The target is subunit F of a V-type ATP synthase from an unclassified member of the Spirochaetota. Its site is a largely hydrophobic stretch of strands and helices, edged by loops that carry charged residues.

Target sequence: MPDSHKIAVIGTTDTIMPFRAIGAQGYEASDAKTAESILDDLLQGQFGIIYIEEAFANEFSDRIMRLNNTHRNVSITSVPGSKGGTGVSMAKIRTLVKRAIGIDIFGEKEKAK

We begin with a 73-residue, two-helix minibinder: SEELKSLIELYESQGKILGEFVQKVIELITKLIEGDEENREKLQKELMMYLGFMLAHADAMAHTADNIADVAN

Computed backbone of the complex, before any changes:
């Protein structure tokens, strides 16, 4: 029996590198048109999980929503890029982490002279 | 059904991926606590990115769970 779902990630180099560590096949894109074209190619393959960098995915988010509803066996997920996601989501995450570990790990440390 | 089986397998794969993100998050937090000053900003950026991956991935898993419920009914 073939193994579980293949994993792909579409995005800039810095965004796709972390996904390669978990076994994803990386597909580099520098704009939304290229990212959408790569997605079209991947939908012809055996990928069950496809991540797309949010900056590109936002340009065709209505289509992604429709694809996730019509191709239920494929999960297409927009993910924040190396420069971060939306400010609201990231601020919420920073607050939750501070509550969980008791320090603001994203804060600056003052350096001694 | 075959659709239900496929959705459960997808959910299991997504769960395994979530575990990988959690392990990386723990590793990054540990490095930041250990005080790697030279790489601090890079590690903070990477940590925020992995946490963002977890948030987005949680939404994807919720969608898969909804699809499982739909097909099971």
């Amino acid at each position: 029996m073939p193994d579980s779902h293949k994993i792909a990630v579409i995005g800039t180099t810095d965004t796709i590198m972390p996904f390669r560590a978990i076994g994803a096949q990386g597909y580099e894109a520098s704009d939304a048109k290229t990212a959408e074209s790569i997605l079209d190619d991947l939908l012809q393959g055996q990928f069950g999980i496809i991540y797309i960098e949010e900056a590109f995915a936002n340009e065709f988010s209505d289509r992604i929503m429709r694809l996730n509803n019509t191709h239920r066996n494929v999960s297409i997920t927009s993910v924040p890029g190396s420069k971060g996601g939306t400010g609201v989501s990231m601020a919420k995450i920073r607050t939750l982490v501070k509550r969980a570990i008791g320090i603001d790990i994203f804060g600056e440390k003052e350096k001694a002279k | 059904s075959e659709e239900l089986k496929s959705l459960i397998e997808l959910y299991e794969s997504q769960g395994k991926i979530l575990g990988e993100f959690v392990q990386k998050v723990i590793e990054l937090i540990t490095k930041l606590i250990e005080g790697d000053e030279e790489n601090r900003e890079k590690l903070q950026k990477e940590l925020m990115m992995y946490l963002g991956f977890m948030l987005a991935h949680a939404d994807a898993m919720a969608h898969t769970a909804d699809n499982i419920a739909d097909v099971a009914n």

Every structure and every effect on binding here is computed, and none is measured. Each mutant is built on, and compared with, the best binder so far, which we call the template.

Take L10Q. Leu10, on the binder's first helix, rests against the target's Ile49 and Ser75. Does glutamine strengthen or weaken the complex? It is predicted to weaken it greatly. No reliable bound arrangement emerges, probably because a polar amide is a poor partner for the hydrophobic Ile49.

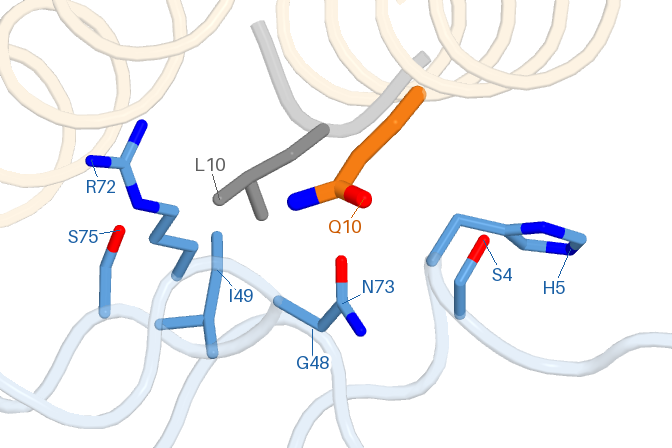
L10Q near the target's Ile49 and Ser75, with the old side chain gray, the new one orange and target residues blue. Dashes in these pictures mark polar contacts in a single prediction; the discussion ignores those that don't recur across predictions.

The binder's loop residue Glu37 grazes target Lys109, while its Met49, on the second helix, meets target Pro18 and Ser82. What does E37W/M49V do to affinity? It lowers the predicted affinity. Tryptophan lies against Lys109, but valine finds no lasting partner. Its shorter reach may be the cost, though we cannot separate the two substitutions.

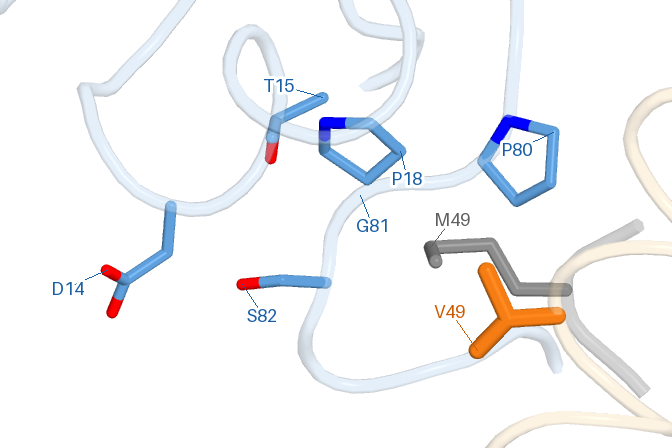
M49V beside the target's Pro18 and Ser82.

Now consider K5L/L10Y, on the first helix. Lys5 has no regular contact, and Leu10 sits on target Ile49 and Ser75. Does the pair improve binding? No, predicted binding is far worse, and the binder cannot be placed with confidence. Together with the glutamine result, this suggests that position 10 needs a compact hydrophobe, although K5L may contribute.

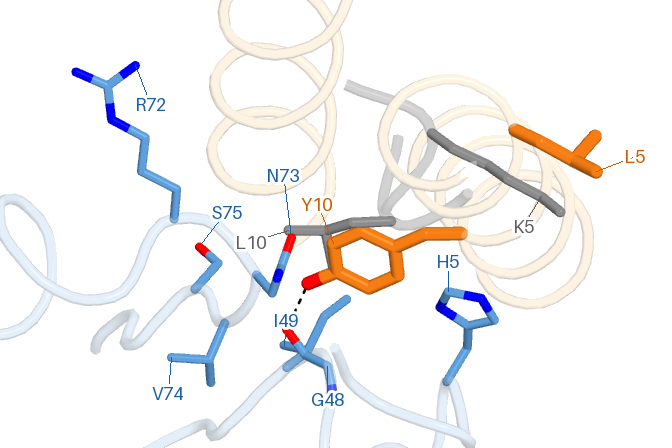
K5L/L10Y, with target residues including His5, Ile49 and Ser75.

Give a verdict on E20D/Y50T, where the first helix's Glu20 touches target Ile22 and the second helix's Tyr50 touches target Pro18: tighter, looser or the same? Looser, in the prediction. Aspartate still reaches Ile22, but threonine leaves Pro18, and binder residues Leu10, Ile17 and Ala56 lose some packing. The shorter side chains may together unsettle the fit.

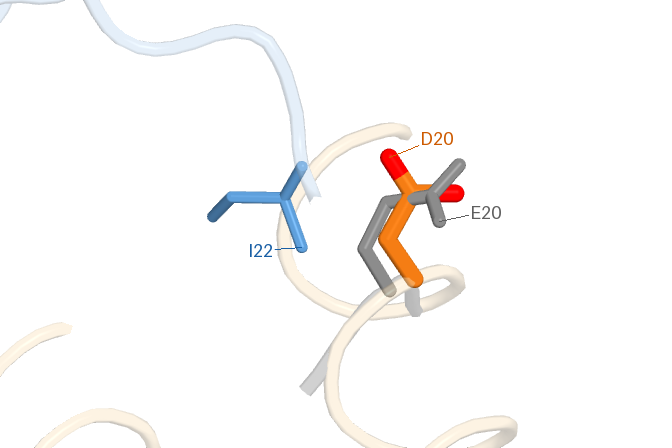
E20D beside the target's Ile22.

His57, on the binder's second helix, leans on target Tyr51 and hydrogen-bonds to it. Does H57R strengthen or weaken the complex? The modelled complex is much weaker, with no dependable pose. Arginine is probably too long, and its charge unwelcome, against these largely nonpolar strands.

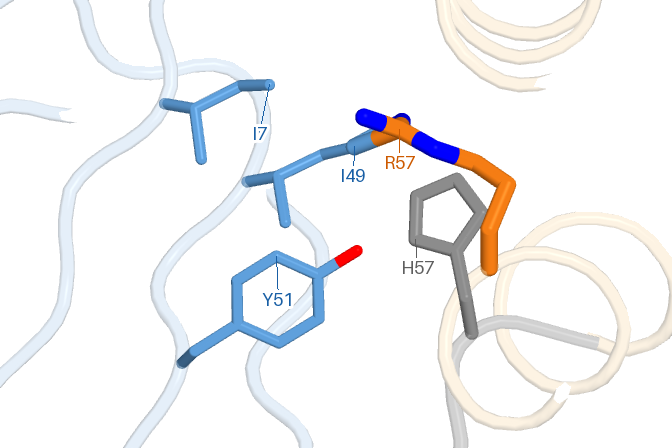
H57R among the target's Ile7, Ile49 and Tyr51.

Leu7, on the binder's first helix, lies along target Arg72. What does L7D do to affinity? Computed affinity falls sharply. Aspartate forms a salt bridge with Arg72, yet the binder's Leu10, Phe53 and His63 all lose contacts. A charge pair apparently cannot replace leucine's packing against the arginine.

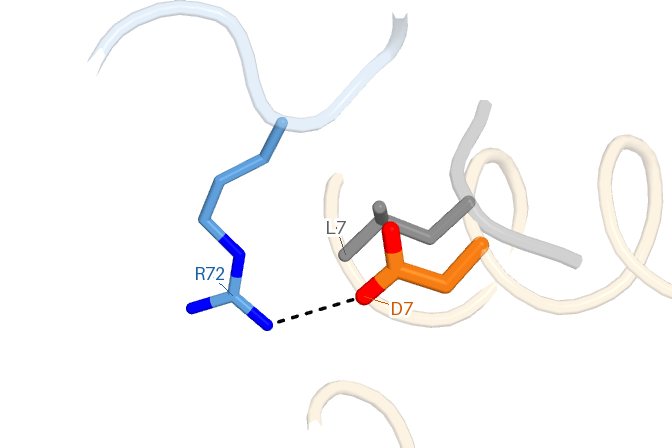
L7D beside the target's Arg72.

Phe53, on the binder's second helix, nestles among target Pro18, Phe19, Val79 and Pro80. Does F53W improve binding? Yes, predicted binding improves, and this mutant becomes the template. Tryptophan keeps those neighbours and hydrogen-bonds to the Pro80 backbone, while binder Glu3 gains a salt bridge to target Arg72. The larger ring and its NH donor plausibly outweigh the packing lost by binder Met49, Tyr50 and Ala56.

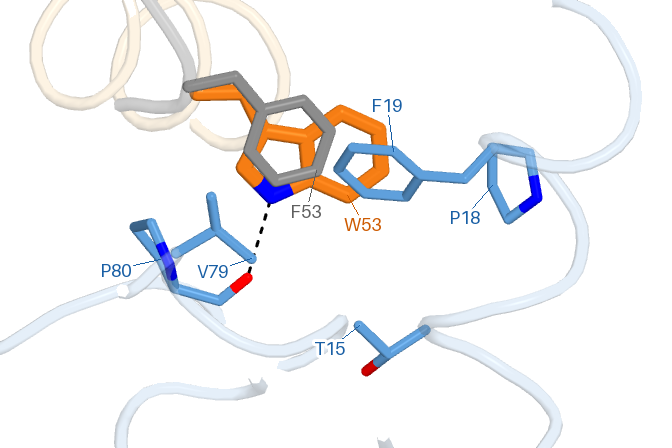
F53W among the target's Pro18, Phe19, Val79 and Pro80.

Gln44, on the same helix, touches target Phe106 and hydrogen-bonds to the backbone there and at Ile105. Is binding with Q44E tighter, looser or the same? It is predicted to be looser. Glutamate only brushes Ile105, and binder Arg40 loses its bond to target Gly107. The likely reason is that an amide can donate hydrogen bonds to backbone carbonyls, whereas a carboxylate cannot.

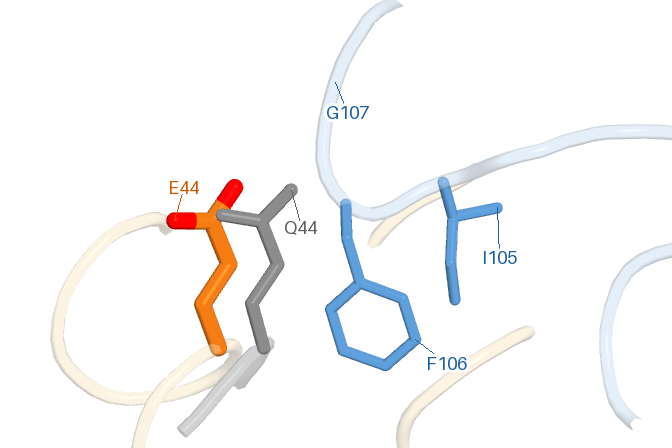
Q44E beside the target's Ile105, Phe106 and Gly107.

H57T/V71A changes two second-helix residues: His57, bonded to target Tyr51, and Val71, which skims target Arg72. Does it strengthen or weaken the complex? It strengthens the modelled complex, and both substitutions join F53W in the template. Threonine keeps the Tyr51 hydrogen bond, and alanine remains marginal. Elsewhere, binder Gln14 gains packing on target Ile49 and binder Asp70 pairs with Arg72, while binder Ala60 and His63 lose contacts. Perhaps a smaller hydrogen-bonding residue lets the helix settle better, but this pair alone cannot assign credit.

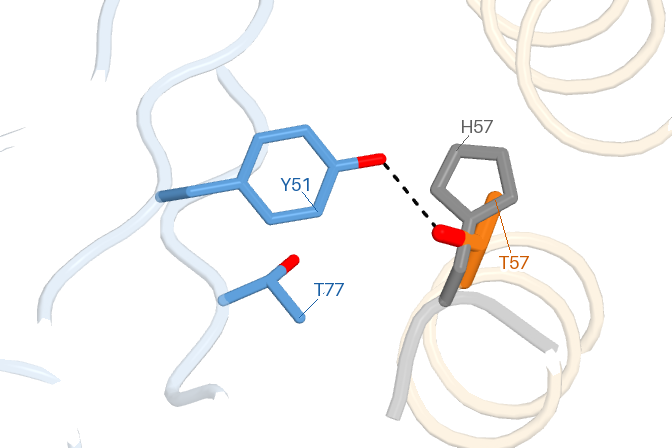
H57T near the target's Tyr51 and Thr77.

The binder's Trp53 fills the pocket around target Phe19 and Pro80, and its Asp70 forms that salt bridge with Arg72. What does W53D/D70E do to affinity? Expected affinity drops steeply, and no convincing pose remains. Putting a small, charged group in a hydrophobic pocket is the likeliest cause, though D70E is not tested separately.

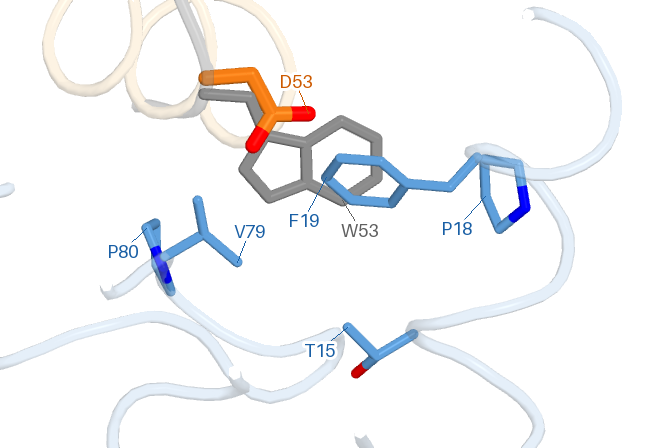
W53D laid onto the template's pose, among the target's Pro18, Phe19, Val79 and Pro80.

Glu9, on the binder's first helix, hardly reaches target His5. Does E9D improve binding? No, it is predicted to be roughly neutral, so the template stays. Aspartate does settle against His5, but this peripheral contact seems to count for little.

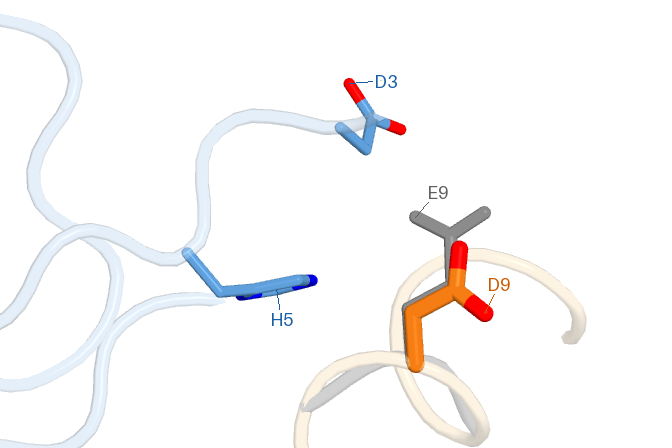
E9D near the target's Asp3 and His5.

On the binder's second helix, Gln44 bonds to the target backbone from Ile105 to Gly107, and Asn67 meets target Arg72 through packing and a backbone hydrogen bond. What is your verdict on Q44A/N67D: tighter, looser or the same? Far looser, by prediction, with no trustworthy placement. Alanine cannot make glutamine's side-chain bonds, which fits the Q44E result, but the new charge at position 67 may also matter.

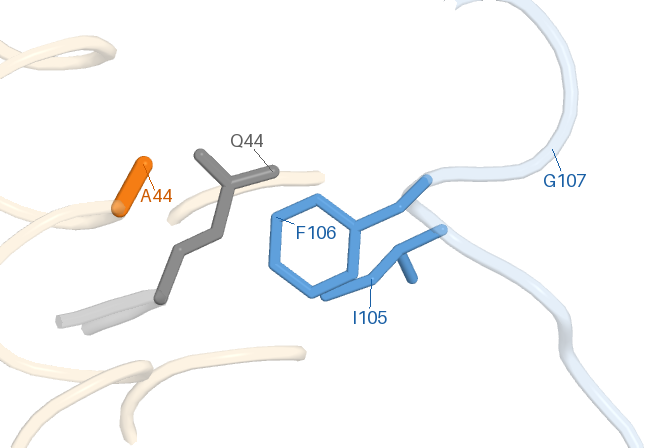
Q44A beside the target's Ile105, Phe106 and Gly107.

In this template, the binder's loop residue Glu37 forms a salt bridge with target Lys111. Does E37D strengthen or weaken the complex? It is predicted to do neither, and is not kept. The bridge disappears while binder Arg40 comes to rest on target Lys109. A charge pair between loops is probably worth little here.

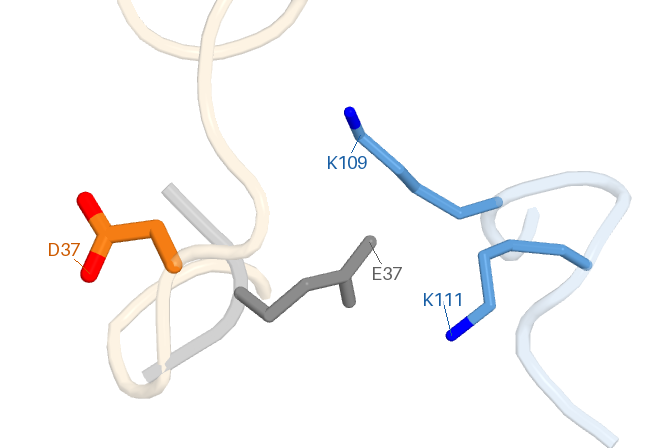
E37D near the target's Lys109 and Lys111.

Return to binder Leu7, lying against target Arg72. What does L7E do to affinity? It greatly lowers the computed affinity. Glutamate both touches Arg72 and forms a salt bridge with it, while binder Leu10 slips off target Asn73. Those contacts hardly explain so large a loss, but the two acids together suggest that this position prefers a nonpolar residue.

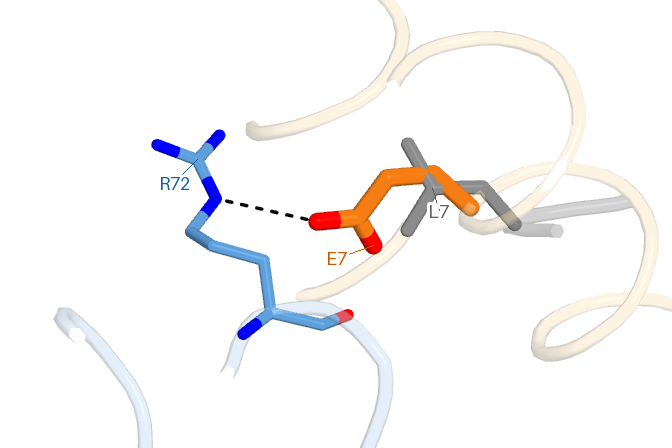
L7E beside the target's Arg72.

Ala71, near the binder's C-terminus, only grazes target Arg72. Does restoring valine with A71V improve binding? No, predicted binding is about the same, and alanine stays. Valine is equally marginal, and binder Asp70 loses its salt bridge without evident cost. This points to H57T as the source of the earlier pair's gain.

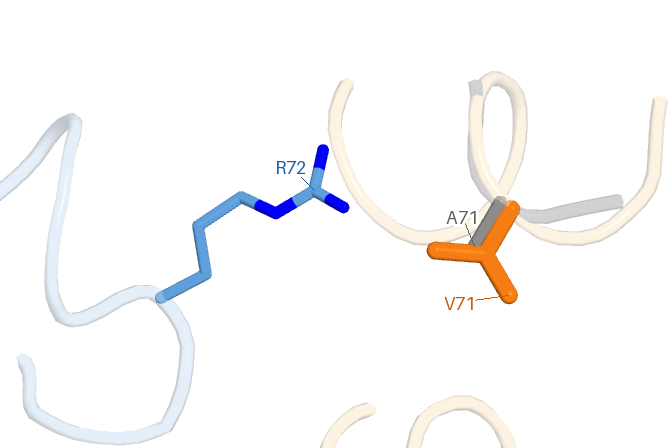
A71V beside the target's Arg72.

On the binder's second helix, Arg40 bonds to the backbone of target Gly107, and Leu51 sits among target Ile93, Val97 and Phe106. Is binding with R40K/L51I tighter, looser or the same? Much looser, as modelled. Lysine keeps the hydrogen bond, but isoleucine retains only Ile93, and binder Leu10 and Ile17 lose packing too. Branching closer to the backbone may spoil the fit at position 51, although R40K could share the blame.

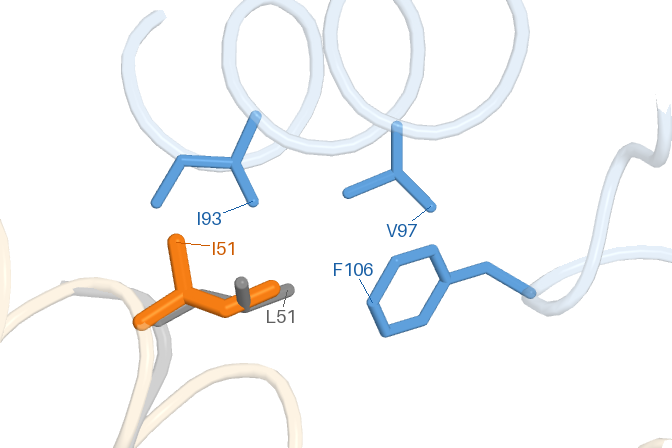
L51I among the target's Ile93, Val97 and Phe106.

The best design is therefore F53W/H57T/V71A, predicted to bind far better than the start and with a confidently modelled interface: SEELKSLIELYESQGKILGEFVQKVIELITKLIEGDEENREKLQKELMMYLGWMLATADAMAHTADNIADAAN

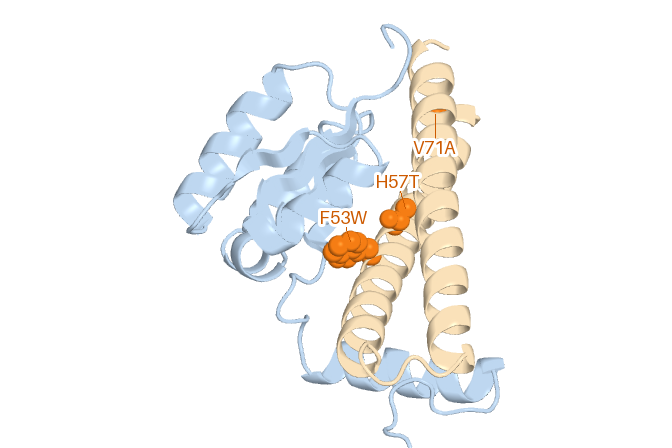
The final complex, with the target pale blue, the binder pale orange and the F53W/H57T/V71A side chains as orange spheres.

So what does this target want from a binder? The predictions favor tryptophan at position 53, filling the target's Pro18, Phe19, Val79 and Pro80 pocket while bonding to its backbone. They favor a small hydrogen-bonding residue, threonine, at 57 opposite target Tyr51, and glutamine at 44 for the target backbone around Phe106. Leucines suit positions 7 and 10, against target Arg72 and Ile49 respectively. On the weaker evidence of paired substitutions, the binder should also keep Leu51 and Met49.

The predictions argue against acids at 7, 44 and probably 53, arginine at 57, and polar or bulky replacements at 10. The conservative changes at 9, 37 and 71 make little difference. Across this site, well-shaped hydrophobic packing and hydrogen bonds to the backbone appear to matter more than added salt bridges.